Designing a nanobody against the aspartate carbamoyltransferase regulatory chain

Target, the aspartate carbamoyltransferase regulatory chain from Spirochaetales: MKEIYKVYRIENGTVIDHLPAGTALKVIEIIGKNSDDFIAIGMNLDSRKIGKKDLIKYENKFLARDETDKLALLAPGASINIVKDGMVVEKRKISIPAILKNIIACKNPNCICNLEKVETEFYLTNEEKKQYRCKYCEREYEISDDFLF

Starting nanobody: EVQLVESGGGLVEAGGSLRLSCVASGLTSDDSSMAWFRQVPGQEREFVSHIFWDGDDTYYADSVKGRFTISRDNAKNAMYLQMNELKPDDTAVYYCAAVDDDDDAYFEADYYMFWGQGTQVTVSS

Predicted starting complex, target first:
Amino acid sequence: MKEIYKVYRIENGTVIDHLPAGTALKVIEIIGKNSDDFIAIGMNLDSRKIGKKDLIKYENKFLARDETDKLALLAPGASINIVKDGMVVEKRKISIPAILKNIIACKNPNCICNLEKVETEFYLTNEEKKQYRCKYCEREYEISDDFLF
Amino acid sequence: EVQLVESGGGLVEAGGSLRLSCVASGLTSDDSSMAWFRQVPGQEREFVSHIFWDGDDTYYADSVKGRFTISRDNAKNAMYLQMNELKPDDTAVYYCAAVDDDDDAYFEADYYMFWGQGTQVTVSS
């Protein structure tokens, strides 16, 4: 018999669903430390699609574009549900952005981004590897969490 | 555009049966889920039952287990709720809900994107 579980039901805000199990706390660390709003977390929940999942519910918070771009790098394939008056009004599957503006740092110390404080811009070159090319120095990187601003 | 239309509500005496139907249009993904919720005025919507696309896994609130049976006919794009041994406490507006995701943990209303208009079920003593 499968268990029915409950995670706090929000009235207005954002549900991040389909996070790989074990990733919710990292996502909160990167995205949402500035909020006084209530956060509910479900960890290690059953998922037919991915086996086990985490989820995050933010009461009274809607993610900005830079936050959704960071989420896409941390947990591609996650979904974002926008909730208003207790019901989902918008649902998006998160995909890796083709262009990242001022989301990640360039690791080349000689790049103009590091020498002159020009905002970074990167272009996707390999989706499966999360590989991006810097607009300015043209180096390619497989992006990991330590690139994120 | 996804639309859900419920039917089959009405007045029934305690111990009786009703069968609710929900016909969905525009919901064509084989990774969709459907559910029944109910609501008494002044209260939040309460989960009743959930069914996955393939129809093999079903979930029920404890208050309805053994009395209600959810089923799905994907050829007709329809979901049904057979309600037996009805009690006055089952009186509510029953809503069909759907989402384009076929995953566990969809027992709260804040996971569902599409909703029907509701159908009234009244169980008299």

The site combined a basic loop (Arg48, Lys49), a strand surface bearing Asp17, Leu55 and Lys57, a largely hydrophobic stretch from Met87 to Val89, and the N-terminal segment from Ile4 to Arg9. The nanobody met it mainly through an acidic CDR3, supported by CDR2 and the framework. All structures and binding outcomes here were computed, not measured. Numbering is sequential along each chain, with no antibody scheme. Changed residues always belong to the nanobody, and their contact partners to the target.

Step 1. With Asp54→Gln and Asp100→Gly, predicted affinity fell relative to the starting design. Asp54 in CDR2 had formed a salt bridge with target Arg48, while Asp100 in CDR3 only grazed Lys91. The variant could not be placed reliably, so neither the lost charge nor the flexibility of glycine could be singled out.

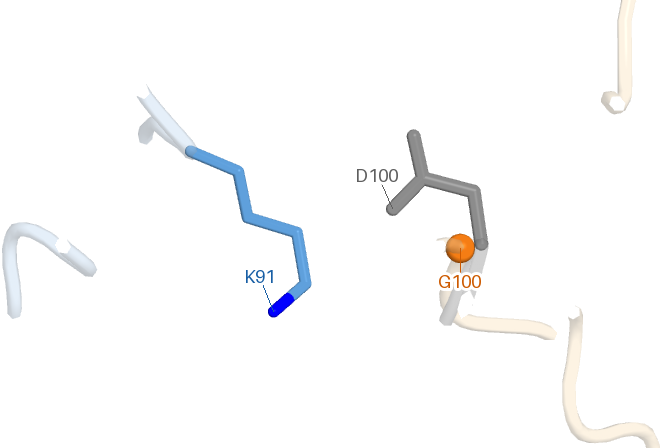
Asp100→Gly near target Lys91, with the old side chain gray, the new one orange and target residues blue. Only one of the repeated predictions is pictured each time, with dashes for its possible hydrogen bonds; a bond that most other predictions lack is treated as absent in the text.

Step 2. Phe52→Glu, Tyr59→Glu, Asp104→Trp and Phe107→Leu were together expected to hurt. The three aromatics had packed against the target: Phe52 on Arg48, Tyr59 on Lys2 and Ile4, and Phe107 on Ile4 and Tyr5. Asp104 had made only glancing contacts. No dependable pose emerged, perhaps because so much packing surface changed at once.

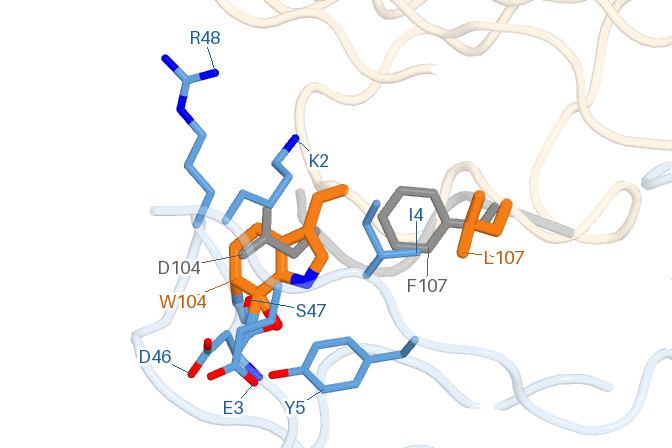
Asp104→Trp and Phe107→Leu beside target Ile4, Tyr5, Ser47 and Arg48.

Step 3. Asp102→Tyr with Asp103→Asn came out behind in the prediction. Asp102 had paired with target Arg48, and Asp103 had bridged to Lys53 while hydrogen bonding to His18, Ser47 and the Arg48 backbone. Removing two neighboring charges from this basic patch may explain why the pose became uncertain.

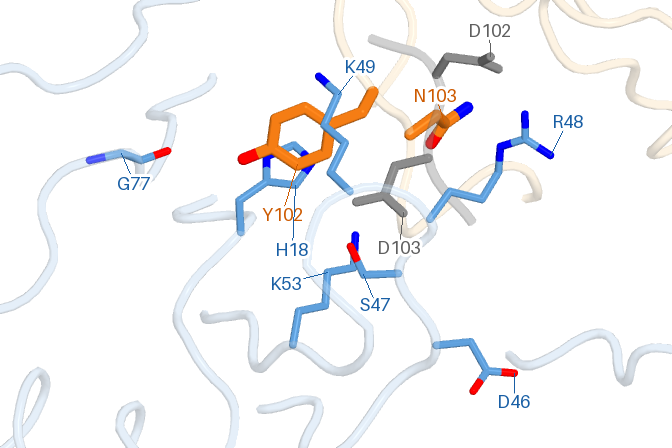
Asp102→Tyr and Asp103→Asn, laid onto the earlier pose, near target His18, Arg48 and Lys53.

Step 4. Asp57→Ser, Asp100→Glu, Ala109→Leu and Met113→Leu were predicted to strengthen binding. Leu109 packed on target Arg9, which alanine had hardly reached, and Leu113 added Val89 to methionine's contacts with Val88 and Glu90. Ser57 exchanged salt bridges to Lys2 and Arg48 for a hydrogen bond to Arg48, and Glu100 stayed peripheral. The added nonpolar packing plausibly outweighed contacts lost by the nanobody's Tyr106, Tyr111 and Tyr112. All four changes entered the current lead.

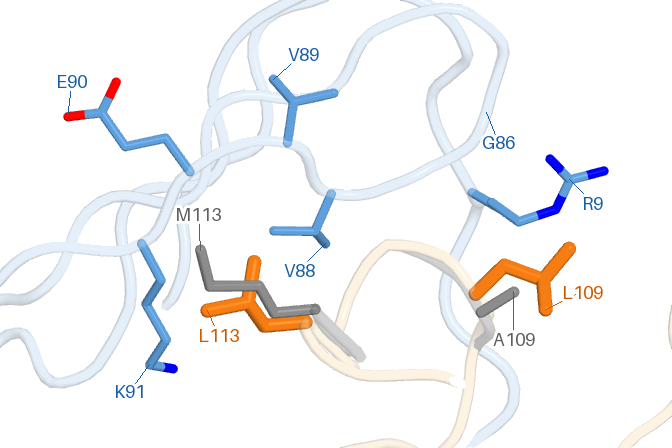
Ala109→Leu and Met113→Leu against target Arg9, Val88, Val89 and Glu90.

Step 5. After Tyr59→Ser, Asp102→Pro, Ala105→Asp and Asp110→Ile, computed binding went down sharply, and no trustworthy pose remained. Asp110 had bridged to target Lys57 and hydrogen bonded to the Ile10 backbone, which an isoleucine side chain cannot do. Tyr59 had packed on Ile4, while positions 102 and 105 made little contact. Proline's rigidity or a new acid near target Asp46 could also have contributed.

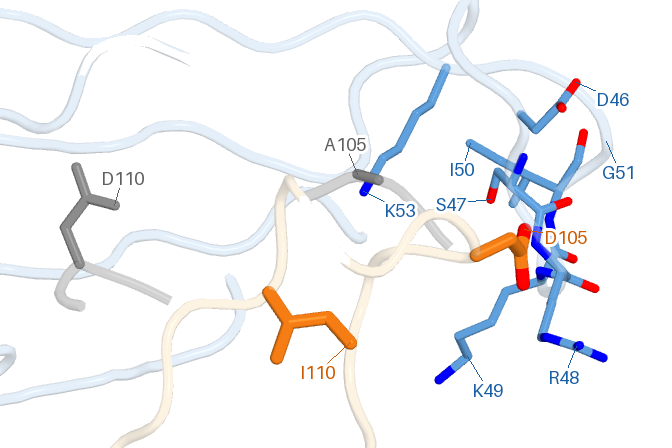
Ala105→Asp and Asp110→Ile, laid onto the earlier pose, with target Asp46, Ser47, Arg48 and Lys53.

Step 6. Phe107→Ser and Asp110→Gln left predicted affinity about level. Ser107 traded packing on target Ile4 for a hydrogen bond to Glu3. Gln110 gave up the Lys57 salt bridge but kept the Ile10 backbone bond and added one to the Gly86 backbone. Gains and losses may have cancelled, and the current lead stayed.

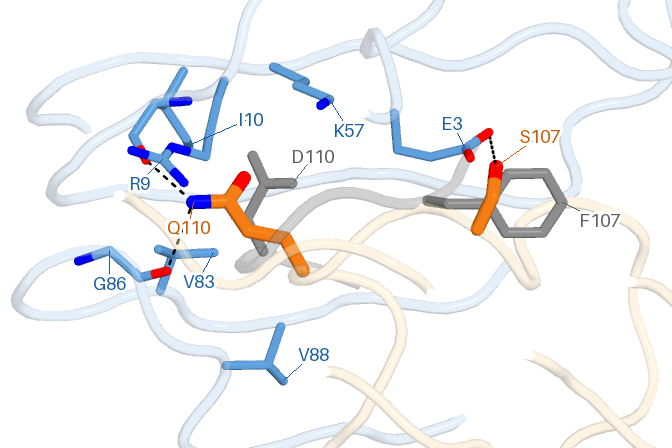
Phe107→Ser and Asp110→Gln with target Glu3, Ile10, Lys57 and Gly86.

Step 7. Tyr106→Thr with Tyr111→Leu was expected to hurt substantially. Tyr106 had lain against target Leu55 and Lys57, whereas Tyr111 only skimmed Asp17, Asn81 and Val88. Shrinking both rings may have left CDR3 poorly supported, though the variant's position was too uncertain to tell.

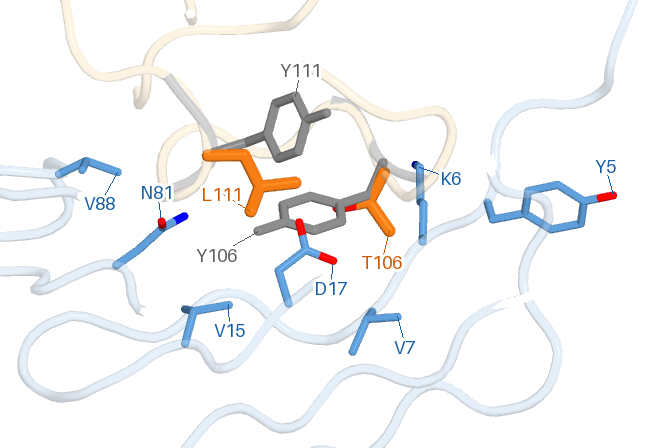
Tyr106→Thr and Tyr111→Leu near target Val7, Asp17, Asn81 and Val88.

Step 8. Predicted affinity rose with Glu108→Asp and Asp110→Gln. Glu108 had packed on target Arg9; the shorter Asp108 lay against Val7 and took over the Lys57 salt bridge from position 110. Gln110 hydrogen bonded to Lys57 and to the backbones of Ile10 and Gly86. Unlike in step 6, glutamine arrived with Phe107 intact and a replacement charge for Lys57, which may explain the difference. This pair joined the current lead.

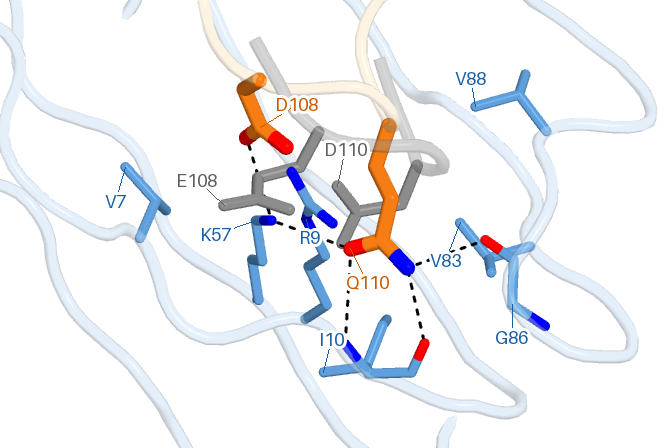
Glu108→Asp and Asp110→Gln among target Val7, Arg9, Ile10, Lys57 and Gly86.

Step 9. Asp108→Glu, Leu109→Ala, Gln110→Tyr and Leu113→Gln came out far behind in the prediction, without a credible pose. These changes disturbed the salt bridge to target Lys57, the packing on Arg9, the glutamine's hydrogen bonds and the nonpolar contact with Val88 and Val89. Any of these could have mattered.

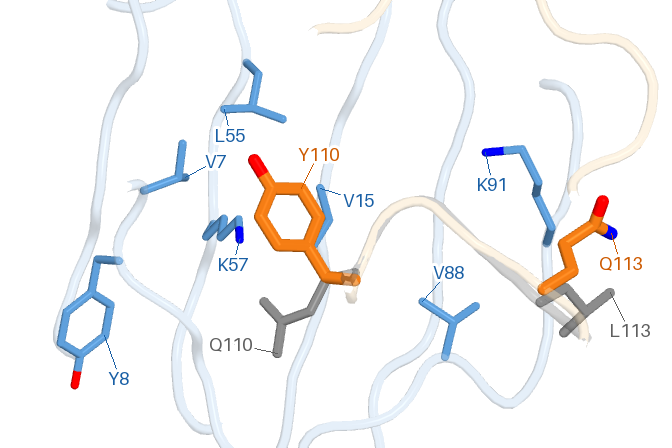
Gln110→Tyr and Leu113→Gln, laid onto the earlier pose, near target Val7, Lys57, Val88 and Lys91.

Step 10. Asp102→Glu and Tyr111→Pro were predicted to weaken binding greatly. Neither original residue had more than brushed the target, so the contacts did not explain the loss of a reliable pose. Proline may have distorted the backbone next to the nanobody's Gln110.

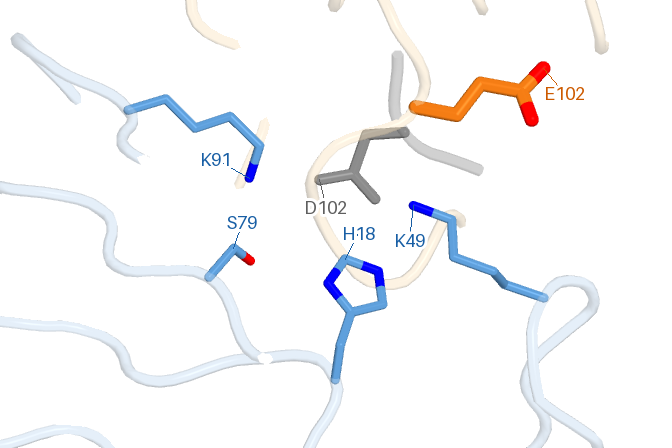
Asp102→Glu, laid onto the earlier pose, near target His18, Lys49 and Lys91.

Step 11. With Asp54→Val and Asp102→Gly, computed binding hardly moved. Val54 lost the salt bridge to target Arg48, Gly102 remained marginal, and the nanobody's Asp101 gained packing on Lys49. Both acids therefore seemed dispensable in this setting. The current lead was kept.

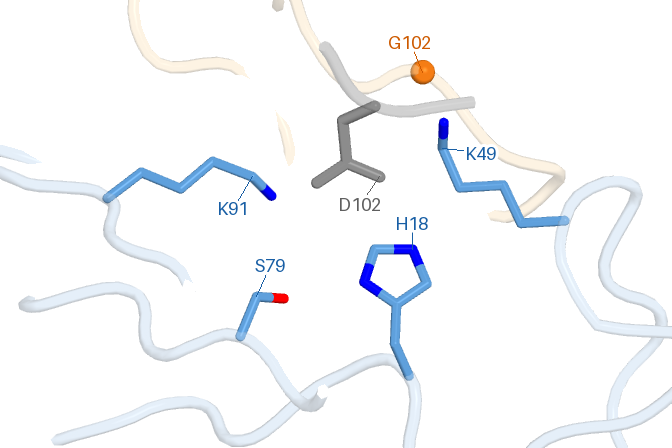
Asp102→Gly near target His18, Lys49 and Lys91.

Step 12. Predicted affinity fell steeply with Asp103→Gln and Gln110→Tyr, and the pose was unresolved. Asp103 by now only grazed target Arg48 and Lys49, but Gln110 held a network of hydrogen bonds. As in step 9, a bulky ring may have fitted badly where an amide had reached the target backbone.

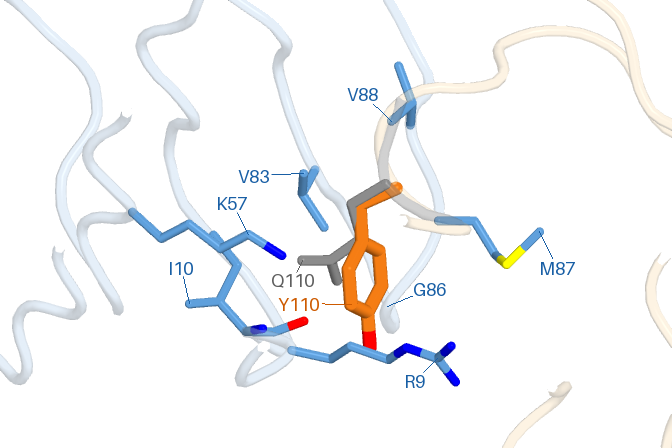
Gln110→Tyr, laid onto the earlier pose, among target Arg9, Ile10, Lys57 and Gly86.

Step 13. Asp103→Thr with Phe107→Leu was expected to hurt badly. Phe107 had covered target Ile4, Tyr5 and Val7, while Asp103 made little direct contact. With no dependable pose, the cause stayed open, although every replacement of Asp103 so far had removed a charge near the basic loop and accompanied a setback.

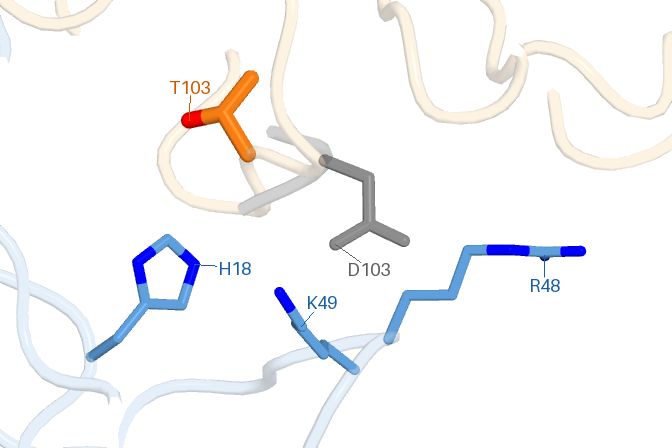
Asp103→Thr beside target His18, Arg48 and Lys49.

Step 14. Asp101→Gly and Asp108→Ser sent computed binding far down and left the placement uncertain. Asp101 had been only loosely near target Lys49 and Lys93. Asp108 had supplied the salt bridge to Lys57, so its neutral replacement was the more obvious suspect, though it was not tested alone.

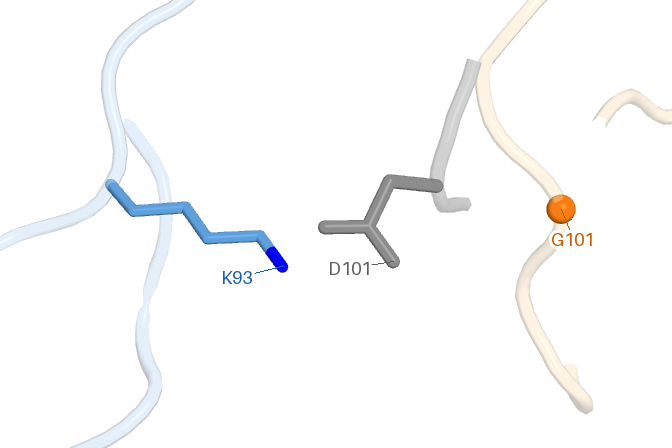
Asp101→Gly, laid onto the earlier pose, near target Lys93.

Step 15. Phe52→Ser and Tyr111→Leu came out far ahead in the prediction. Ser52 still packed on target Arg48, and Leu111 settled against Asp17 and Leu55, where tyrosine had made only faint contact with the surface. The nanobody's Ser57 gained packing on Arg48, and its Asp102 on His18. Smaller side chains may have allowed closer seating. Leu111 had also appeared in step 7, so its value apparently depended on the surrounding sequence. Both changes passed into the current lead.

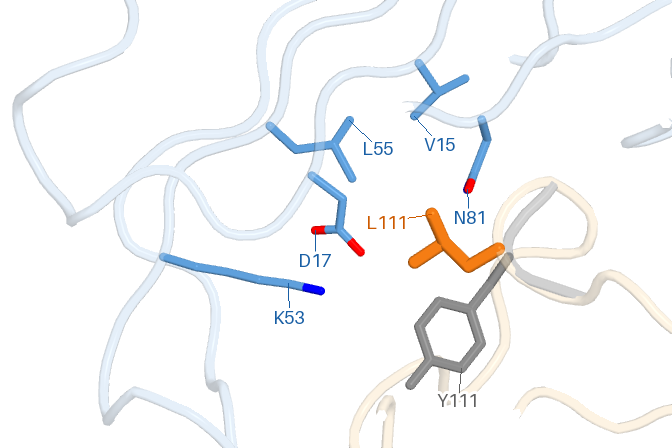
Tyr111→Leu against target Val15, Asp17, Leu55 and Asn81.

Step 16. Asp54→Ser, Tyr106→Thr, Phe107→Ser and Leu113→Pro were predicted to weaken binding. Ser54 lost the bridge to target Arg48, although the nanobody's Asp56 formed one. Thr106 left Asp46, and Ser107 kept Ile4 and bonded to the Tyr5 backbone but lost Val7. Pro113 touched Lys91 in place of Val88 through Glu90. Reduced nonpolar packing was a likely cost.

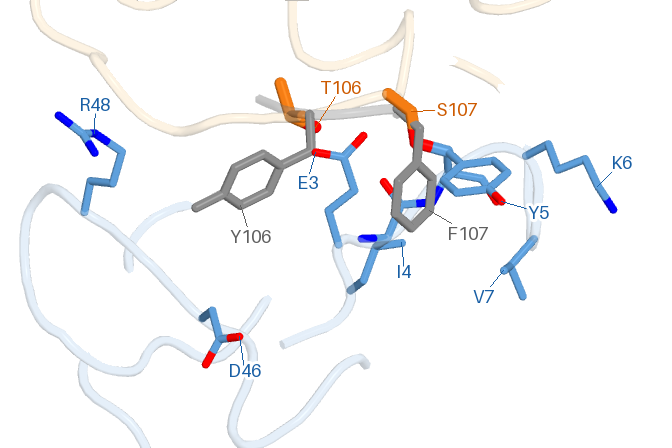
Tyr106→Thr and Phe107→Ser near target Ile4, Tyr5, Val7 and Asp46.

Step 17. With Phe107→Ile, Asp108→Pro, Leu109→Ile and Leu113→Asp, predicted affinity dropped heavily, and no convincing pose was found. The old residues had packed on target Ile4, Val7, Arg9, Met87 and Val88 through Glu90. Proline removed the partner of Lys57, and Asp113 put a charge where leucine had met two valines and a glutamate, both plausibly unfavorable.

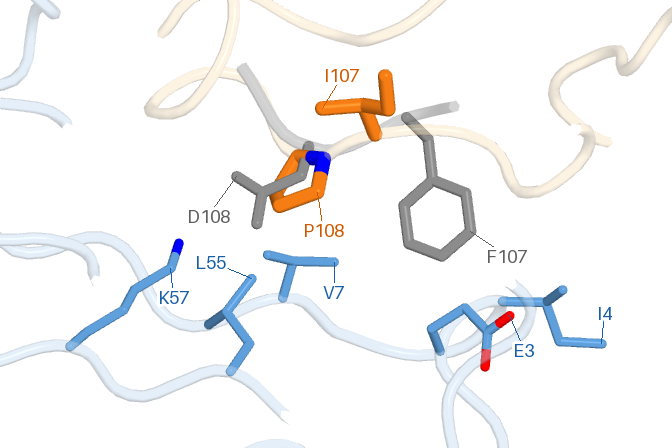
Phe107→Ile and Asp108→Pro, laid onto the earlier pose, near target Ile4, Val7, Leu55 and Lys57.

The best design was that of step 15, which carried the changes from steps 4, 8 and 15. It came out far ahead of the start in the prediction, with a confidently modelled interface.

Final nanobody: EVQLVESGGGLVEAGGSLRLSCVASGLTSDDSSMAWFRQVPGQEREFVSHISWDGDSTYYADSVKGRFTISRDNAKNAMYLQMNELKPDDTAVYYCAAVEDDDDAYFDLQLYLFWGQGTQVTVSS

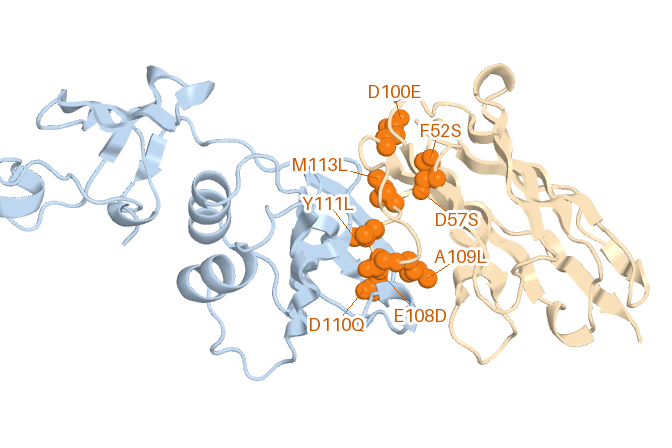
The final complex, with the target pale blue, the binder pale orange and side chains that differ from the start as orange spheres.

The predictions favored an interface carried by CDR3 positions 107 to 113, although every change was judged in combination with others. Nonpolar side chains suited four positions: Phe107 on target Ile4 and Val7, Leu109 on Arg9 and Met87, Leu111 on Asp17 and Leu55, and Leu113 on Val88 through Glu90. Between them, the preferred polar pair was a short acid at 108 for target Lys57 and glutamine at 110 for the Ile10 and Gly86 backbones.

Around target Arg48, the favored arrangement was small serines at nanobody positions 52 and 57, with Asp103 pairing with the arginine and Asp104 reaching His18, Ser47 and Lys53. The acids at 54 and 102 appeared more negotiable. The predictions argued against proline in CDR3, bulky hydrophobic residues at 110, polar residues at 113, shrinking Tyr106, and removing the acids at 103 or 108.